# Reading a nanobody interface with a helix-turn-helix protein

Our story began with a phenylalanine in a loop near the target's C terminus, offering both its ring and its backbone to a binder. The target was a helix-turn-helix domain protein from an unclassified Caudoviricetes phage, and the binder was a nanobody of 121 residues.

Target sequence: MKQMKPYGLVDRNIILNKNLSLEAKGIYGILMSLDGTDFELDEICECVSEGKEVVEKALNELVNHGFISFEK

Starting nanobody: QVQLVESGGGLVQAGGSLRLSCAASGFTFSSIAIHWYRQAPGKEREWVAAISDDGSITHYADSVKGRFTISRDNAKNTVYLQMNSLKPEDTAVYYCNVIYFYSGGSAYHYWGQGTQVTVSA

The two are predicted to dock like this:
């Protein structure tokens, strides 16, 4: 495993965005905290207590606000 | 494979302008939201701006609002960052970045190699 810092950094201009839900902000923080160039949706789900449906809804919110992309 | 290549950096005096380009290949560019980040010497990488896949949604860090404009030309598979009224504190390596999800649940988080912007007093 590569060296990881004991903390992750999230950009205040994103995490304090009033137009994003709490779930979207949490998921964005997880995305930015994951190390590496690839990962699986299941890895994101393992970081939260909510079900996959909540995670997918939060990801769709990030897509709809223009922050991430899904393959059509 | 997705590749992101930044260009357009250079040396400019305070108050000047530069336009950065991020060229993408390896997937349909019009389906990708693109971010710009920057990293000054000795500092953590910080987010600057984002543009949605079709260009209809843009976001900016407070420190650059009113001075920087993100845009895209999907026919050329390129995103631009127009930087006006540059300040010495804008000196950094500028990176473009994408987080892209495939329908099977795999995701990729790609960075370009960066382009240096230096703003002299």
């Amino acid at each position: 495993m590569k060296q990881m810092k004991p903390y992750g950094l999230v950009d205040r201009n994103i995490i304090l965005n009033k137009n994003l839900s709490l779930e979207a902000k949490g998921i964005y923080g997880i995305l930015m905290s994951l190390d590496g160039t690839d990962f699986e949706l299941d890895e994101i789900c393992e970081c939260v207590s909510e079900g996959k449906e909540v995670v997918e809804k939060a990801l769709n919110e990030l897509v709809n606000h223009g922050f991430i992309s899904f393959e059509k | 494979q997705v590749q992101l290549v930044e260009s357009g950096g250079g040396l400019v005096q305070a108050g000047g302008s530069l336009r950065l380009s991020c060229a993408a290949s390896g997937f349909t560019f019009s389906s990708i939201a693109i971010h710009w980040y920057r990293q000054a010497p000795g500092k953590e990488r910080e987010w600057v701006a984002a543009i949605s896949d079709d260009g209809s949604i843009t976001h900016y860090a407070d420190s650059v609002k009113g001075r920087f404009t993100i845009s895209r030309d999907n026919a050329k598979n390129t995103v631009y960052l127009q930087m006006n009224s540059l300040k010495p504190e804008d000196t950094a390596v500028y990176y473009c970045n994408v987080i892209y999800f495939y329908s099977g649940g795999s995701a990729y988080h790609y960075w370009g190699q960066g382009t240096q912007v230096t703003v002299s007093a």

Every structure and binding effect here was a model prediction, and experiments might tell a different story. Numbering ran sequentially along each chain, without an antibody scheme.

That phenylalanine was target F67. The nanobody's CDR1 and CDR2 gathered around it, while CDR3 made backbone hydrogen bonds with target T37, F39, L41, S69 and E71. Each design placed replacements in the best nanobody so far, which I'll call the parent.

## 1. S31E

We began in CDR1, where S31 had no steady contact with the target. Predicted binding came out better than the parent's, and S31E was carried forward.

The glutamate only grazed target S69, but CDR3 gained contacts: Y100 with target F70, S103 with target E71 and S106 with target E40. The benefit may therefore have been indirect.

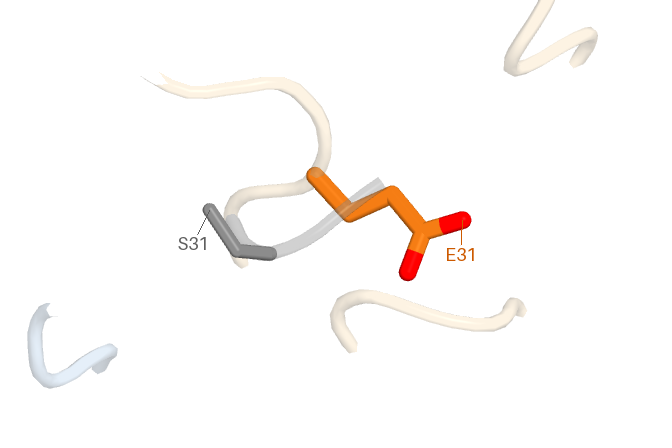
Close-up of S31E, with the old side chain gray and the new one orange; target residues, blue in these views, are too distant to appear. Only one of the repeated predictions is pictured each time, with dashes for its possible hydrogen bonds; the text counts only contacts that most of the models share.

## 2. H35I

H35, in CDR1, lay against target F67 and hydrogen-bonded to its backbone. I'd call H35I a heavy loser for predicted binding, and the parent stayed.

The model could not place this nanobody reliably. Isoleucine has neither a flat ring nor a polar side chain, so it presumably could not do histidine's double job.

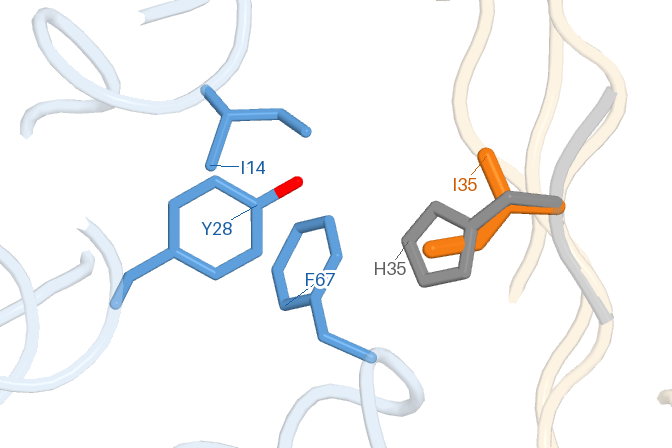
H35I overlaid on the parent's pose, with target I14, Y28 and F67.

## 3. S103H+G105L+H109S

In CDR3, S103 hydrogen-bonded to target E71, G105 paired backbones with target L41, and H109 rested on target M32. These replacements sent predicted binding down, and were dropped.

No trustworthy pose emerged. Serine may have been too small to cover the methionine, or leucine awkward in place of glycine, but we could not separate the effects.

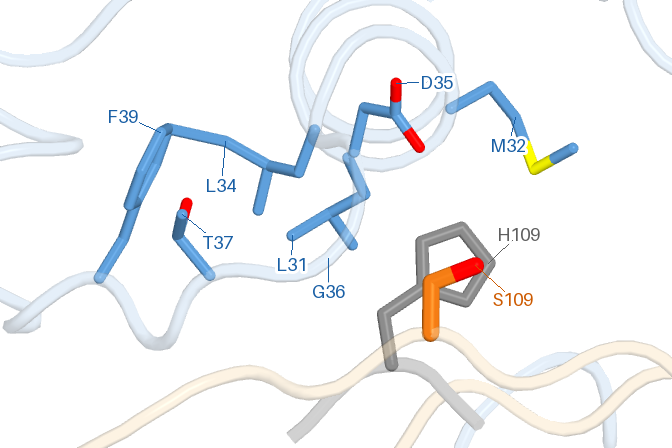
H109S beside target L31, M32, D35 and F39.

## 4. H35Y+S52T

Here we changed H35, the partner of target F67, along with CDR2's S52, which brushed target G66. With this pair, the modelled association seemed to deteriorate sharply, so we kept the parent.

The pose was again uncertain. Tyrosine retains a ring but puts its polar group farther out. Taken with H35I, this suggested a need for histidine's particular geometry, though S52T may have contributed.

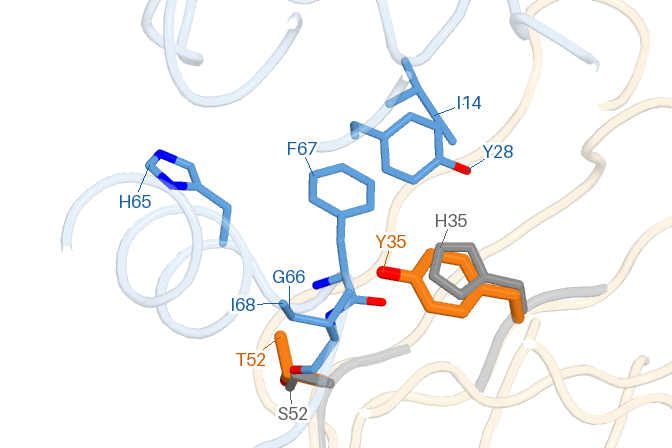
H35Y+S52T overlaid on the parent's pose, near target Y28, G66 and F67.

## 5. Y108R+H109F

Late in CDR3, Y108 lay against target T37 and D38, and H109 against target M32. Against the parent, the prediction was far better, and both replacements were adopted.

R108 formed a salt bridge with target D38, while F109 spread across target L31, M32, D35 and F39. Matching a charge and covering a largely hydrophobic patch probably outweighed the losses, which included framework Y37's hydrogen bond to target Y28. Neither replacement could claim the gain alone.

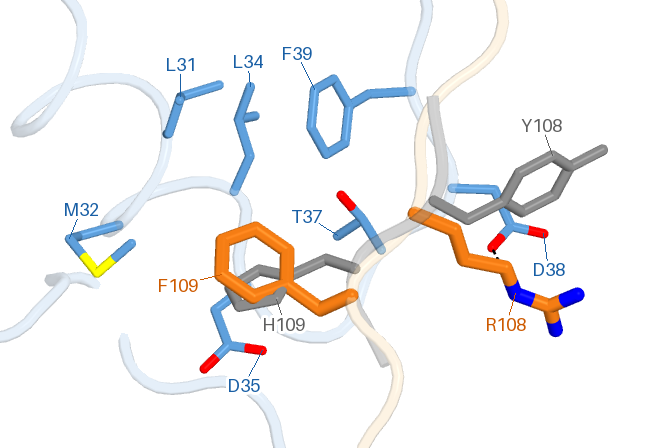
Y108R+H109F among target L31, M32, D35, D38 and F39.

## 6. S52R+Y102R

Both old residues made only glancing contact, S52 in CDR2 with target G66 and Y102 in CDR3 with target E71. I'd call this pair a loser for predicted binding, and it went no further.

R52 settled against target G66 and hydrogen-bonded to the backbone of target N64. R102, however, formed no salt bridge with target E71, and neighboring S103 lost a hydrogen bond to that glutamate. The cost may have arisen in CDR3.

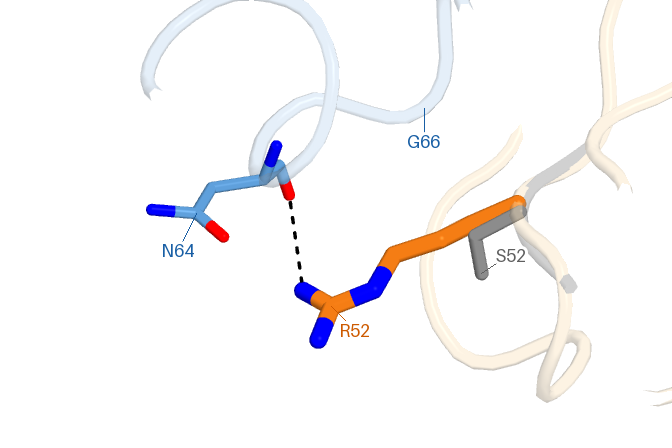
S52R beside target N64 and G66.

## 7. A33Y+I51R+G105A

CDR1's A33 sat against target G66, with a backbone hydrogen bond to target S69. CDR2's I51 skimmed target G66, and CDR3's G105 paired with target L41. Computed binding fell far below that of the parent, which we retained.

There was no dependable pose to inspect. Crowding by tyrosine was plausible, as was disruption from arginine at a normally inward-facing position, but the cause remained open.

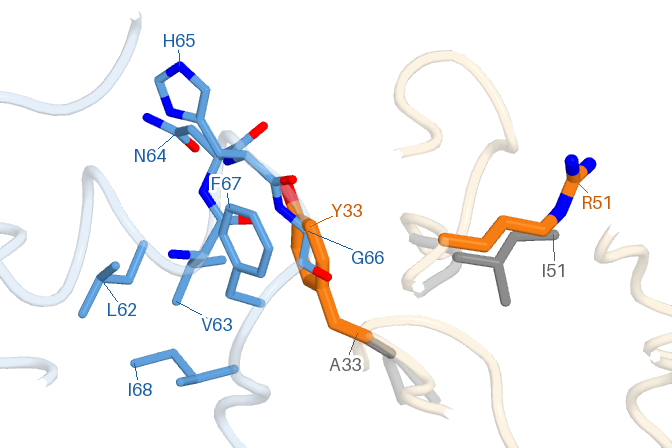
A33Y+I51R overlaid on the parent's pose, near target V63, G66, F67 and I68.

## 8. A33M

This design changed only A33, the small CDR1 residue against target G66. With A33M, the predicted association seemed to weaken greatly, and alanine stayed.

Yet methionine kept the backbone bond to target S69 and touched target V63, G66 and I68. The added contacts did not explain the loss. My inference, consistent with the A33Y design, was that bulk here hindered a close fit.

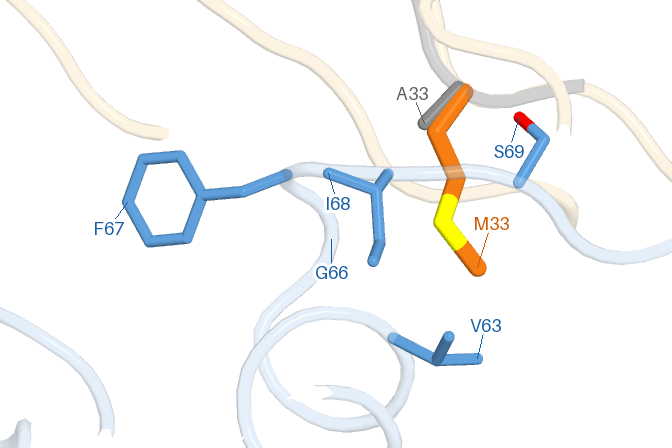
A33M with target V63, G66, I68 and S69.

## 9. S52R+S103R+A107G

S52, in CDR2, lightly touched target G66. In CDR3, S103 hydrogen-bonded to target E71, and A107 both leaned on target F39 and paired with its backbone. Predicted binding was better than the parent's, so all three replacements went forward.

R52 again reached the backbone of target N64. R103 kept a backbone bond to target E71, lay along that residue and hydrogen-bonded to the backbone of target K72. G107 gave up packing on target F39 but preserved the pairing.

Arginine's reach toward backbone carbonyls may have helped. Still, S52R had now appeared in both a loss and a gain, so its own contribution was unresolved.

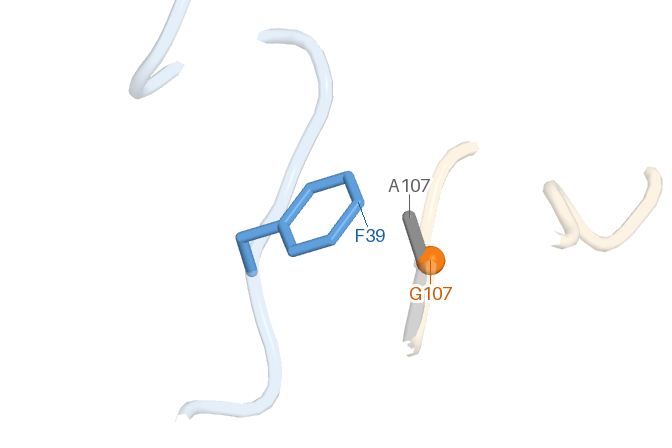
A107G next to target F39.

## 10. Y100F

Y100, in CDR3, rested on target S69 and E71. I'd call Y100F neutral for predicted binding, and the parent stood.

Phenylalanine kept those contacts and also touched target F70. The ring apparently sufficed, with little need for the hydroxyl.

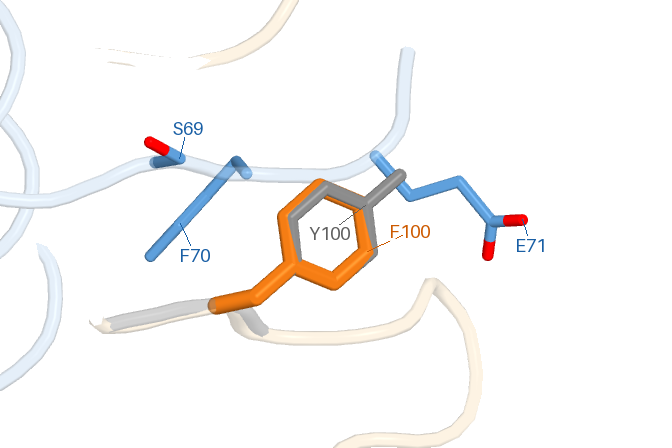
Y100F alongside target S69, F70 and E71.

## 11. T28I+I34V+I57V

In CDR1, T28 and I34 had no lasting target contacts, while CDR2's I57 grazed target N64 and H65. These replacements left computed binding about flat, and were not kept.

I28 and V34 remained out of contact, and V57 grazed the same residues. Binder A50 picked up target F67, to no evident benefit. These positions seemed tolerant of modest changes.

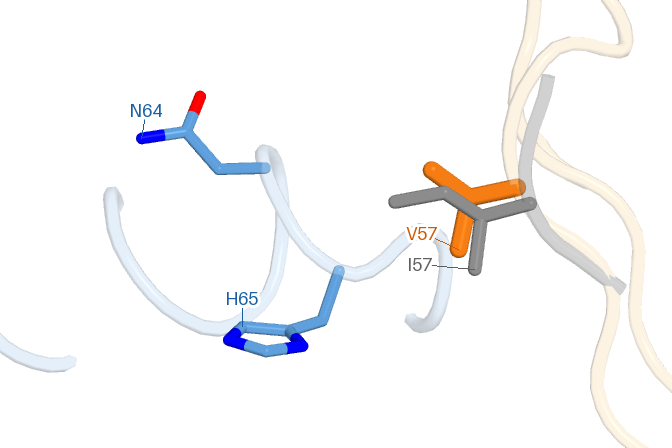
I57V near target N64 and H65.

## 12. R52Y+G107D

R52, in CDR2, bonded to the backbone of target N64 and lay on target G66, while CDR3's G107 paired with target F39. With these replacements, the modelled association seemed to deteriorate severely, and the parent remained.

The model found no convincing arrangement. Tyrosine may have fitted poorly where flexible arginine had reached, or aspartate may have been repelled by target D38 and E40.

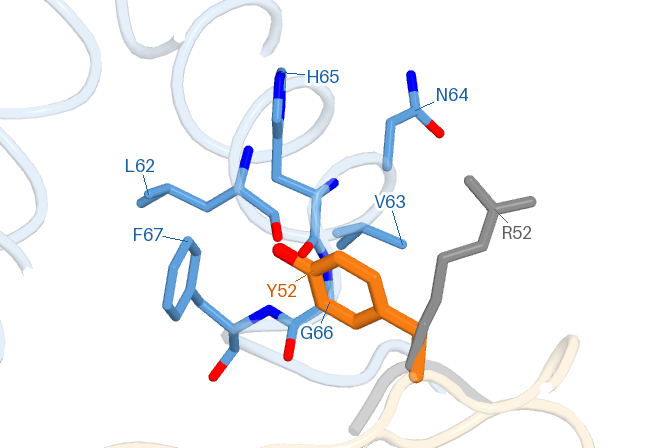
R52Y overlaid on the parent's pose, near target N64, H65 and G66.

## 13. F101L+R103V

CDR3's F101 nestled among target L31, F39, I44, L59, I68 and F70, pairing backbones with target S69 and E71. R103 engaged target E71 and K72. The prediction was roughly equivalent to the parent's, so we made no change.

L101 retained the backbone pairing but packed only against target F70. V103 held on to target E71 and lost target K72. The contacts did not explain such tolerance, although the surviving backbone bonds may have carried much of the load.

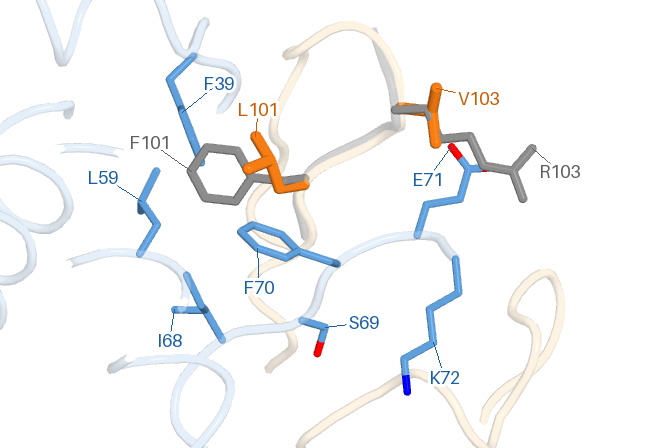
F101L+R103V with target F39, L59, S69, F70, E71 and K72.

## 14. I32L+F101Y+G105V

CDR1's I32 rested on target S69. In CDR3, F101 occupied its hydrophobic pocket and G105 paired with target L41. I'd call this combination a loser for predicted binding, and it was set aside.

L32 made only faint contact, and Y101's packing shrank to target L59 and F70. Y101 and V105 kept their backbone bonds, but R103 traded its hold on target E71 and K72 for contact with target F70. A hydroxyl in a greasy pocket was one possible cause among several.

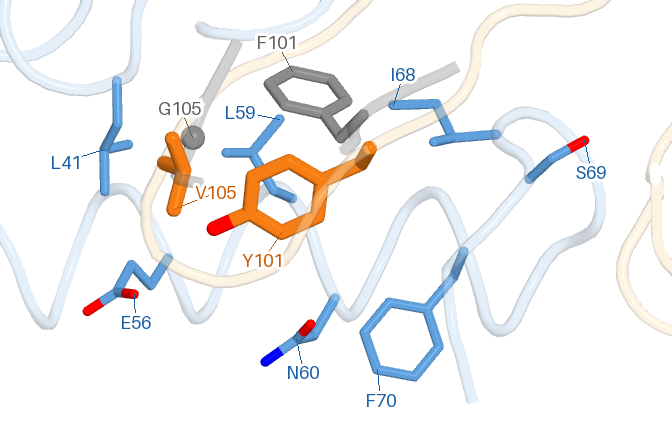
F101Y+G105V with target L41, L59, I68 and F70.

## 15. V98Q+G105R

In CDR3, V98 just brushed target S69, and G105 hydrogen-bonded to the backbone of target L41. With both replaced, expected binding went down, and the parent was kept.

Q98 had no stable contact, R105 kept the backbone bond, and binder I32 left target S69. A new salt bridge from binder E31 to target K72 evidently did not compensate. Glycine may have suited the loop's shape at 105, though it was never replaced alone.

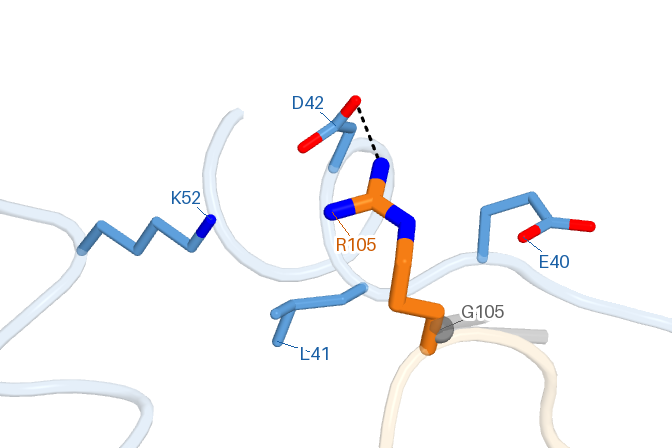
G105R near target E40, L41, D42 and K52.

## 16. I57T

CDR2's I57 made light contact with target N64 and H65. With I57T, the predicted association seemed to hold, and we stayed with the parent.

Threonine merely skimmed target H65. As with valine earlier, this peripheral position appeared to ask little of its side chain.

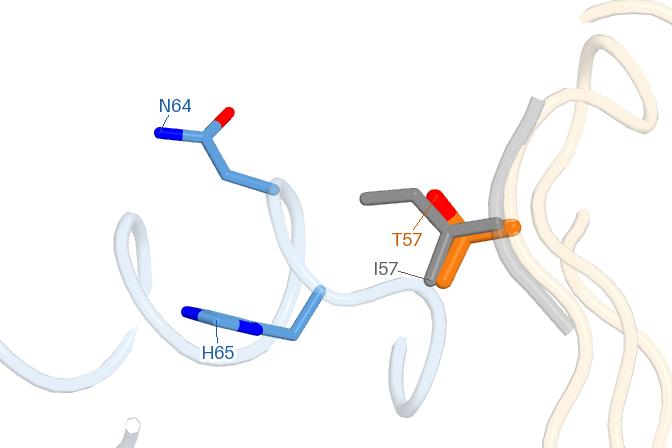
I57T beside target N64 and H65.

## What the predictions favored

The best nanobody was design 9, carrying S31E+S52R+S103R+A107G+Y108R+H109F. Its predicted binding was far better than the starting nanobody's, with moderate confidence in the interface.

Final nanobody: QVQLVESGGGLVQAGGSLRLSCAASGFTFSEIAIHWYRQAPGKEREWVAAIRDDGSITHYADSVKGRFTISRDNAKNTVYLQMNSLKPEDTAVYYCNVIYFYRGGSGRFYWGQGTQVTVSA

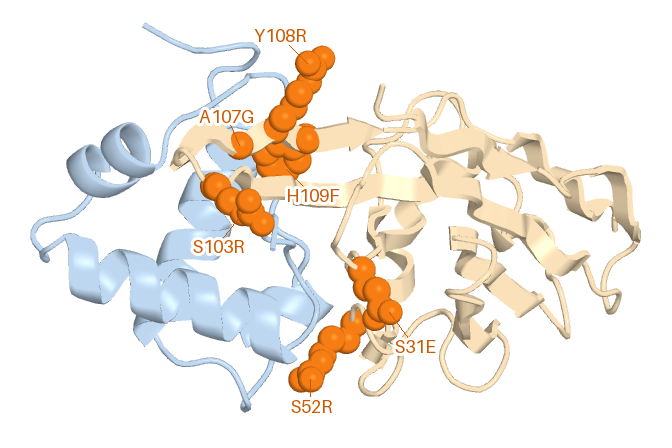
The whole final complex, with the target pale blue, the binder pale orange and side chains that differ from the start as orange spheres.

The predictions favored a CDR3 that hydrogen-bonded through its backbone on both sides: binder positions 99 to 103 with target S69 and E71, and 105 to 107 with target F39 to L41. Binder 101 suited a hydrophobic side chain, either phenylalanine or, alongside R103V, leucine.

The large predicted gain came from arginine at binder 108, facing target D38, together with phenylalanine at 109, covering target L31, M32 and F39. Glutamate at binder 31 helped, perhaps indirectly, while arginines at 52 and 103 and glycine at 107 were supported only as a group. Binder positions 57 and 100 tolerated the modest changes tried.

Above all, the predictions favored keeping histidine at binder 35 against target F67 and small alanine at 33 against target G66. They argued against bulk at 33 and, less firmly, against replacing glycine at 105, placing aspartate at 107 or bringing a polar group to 101.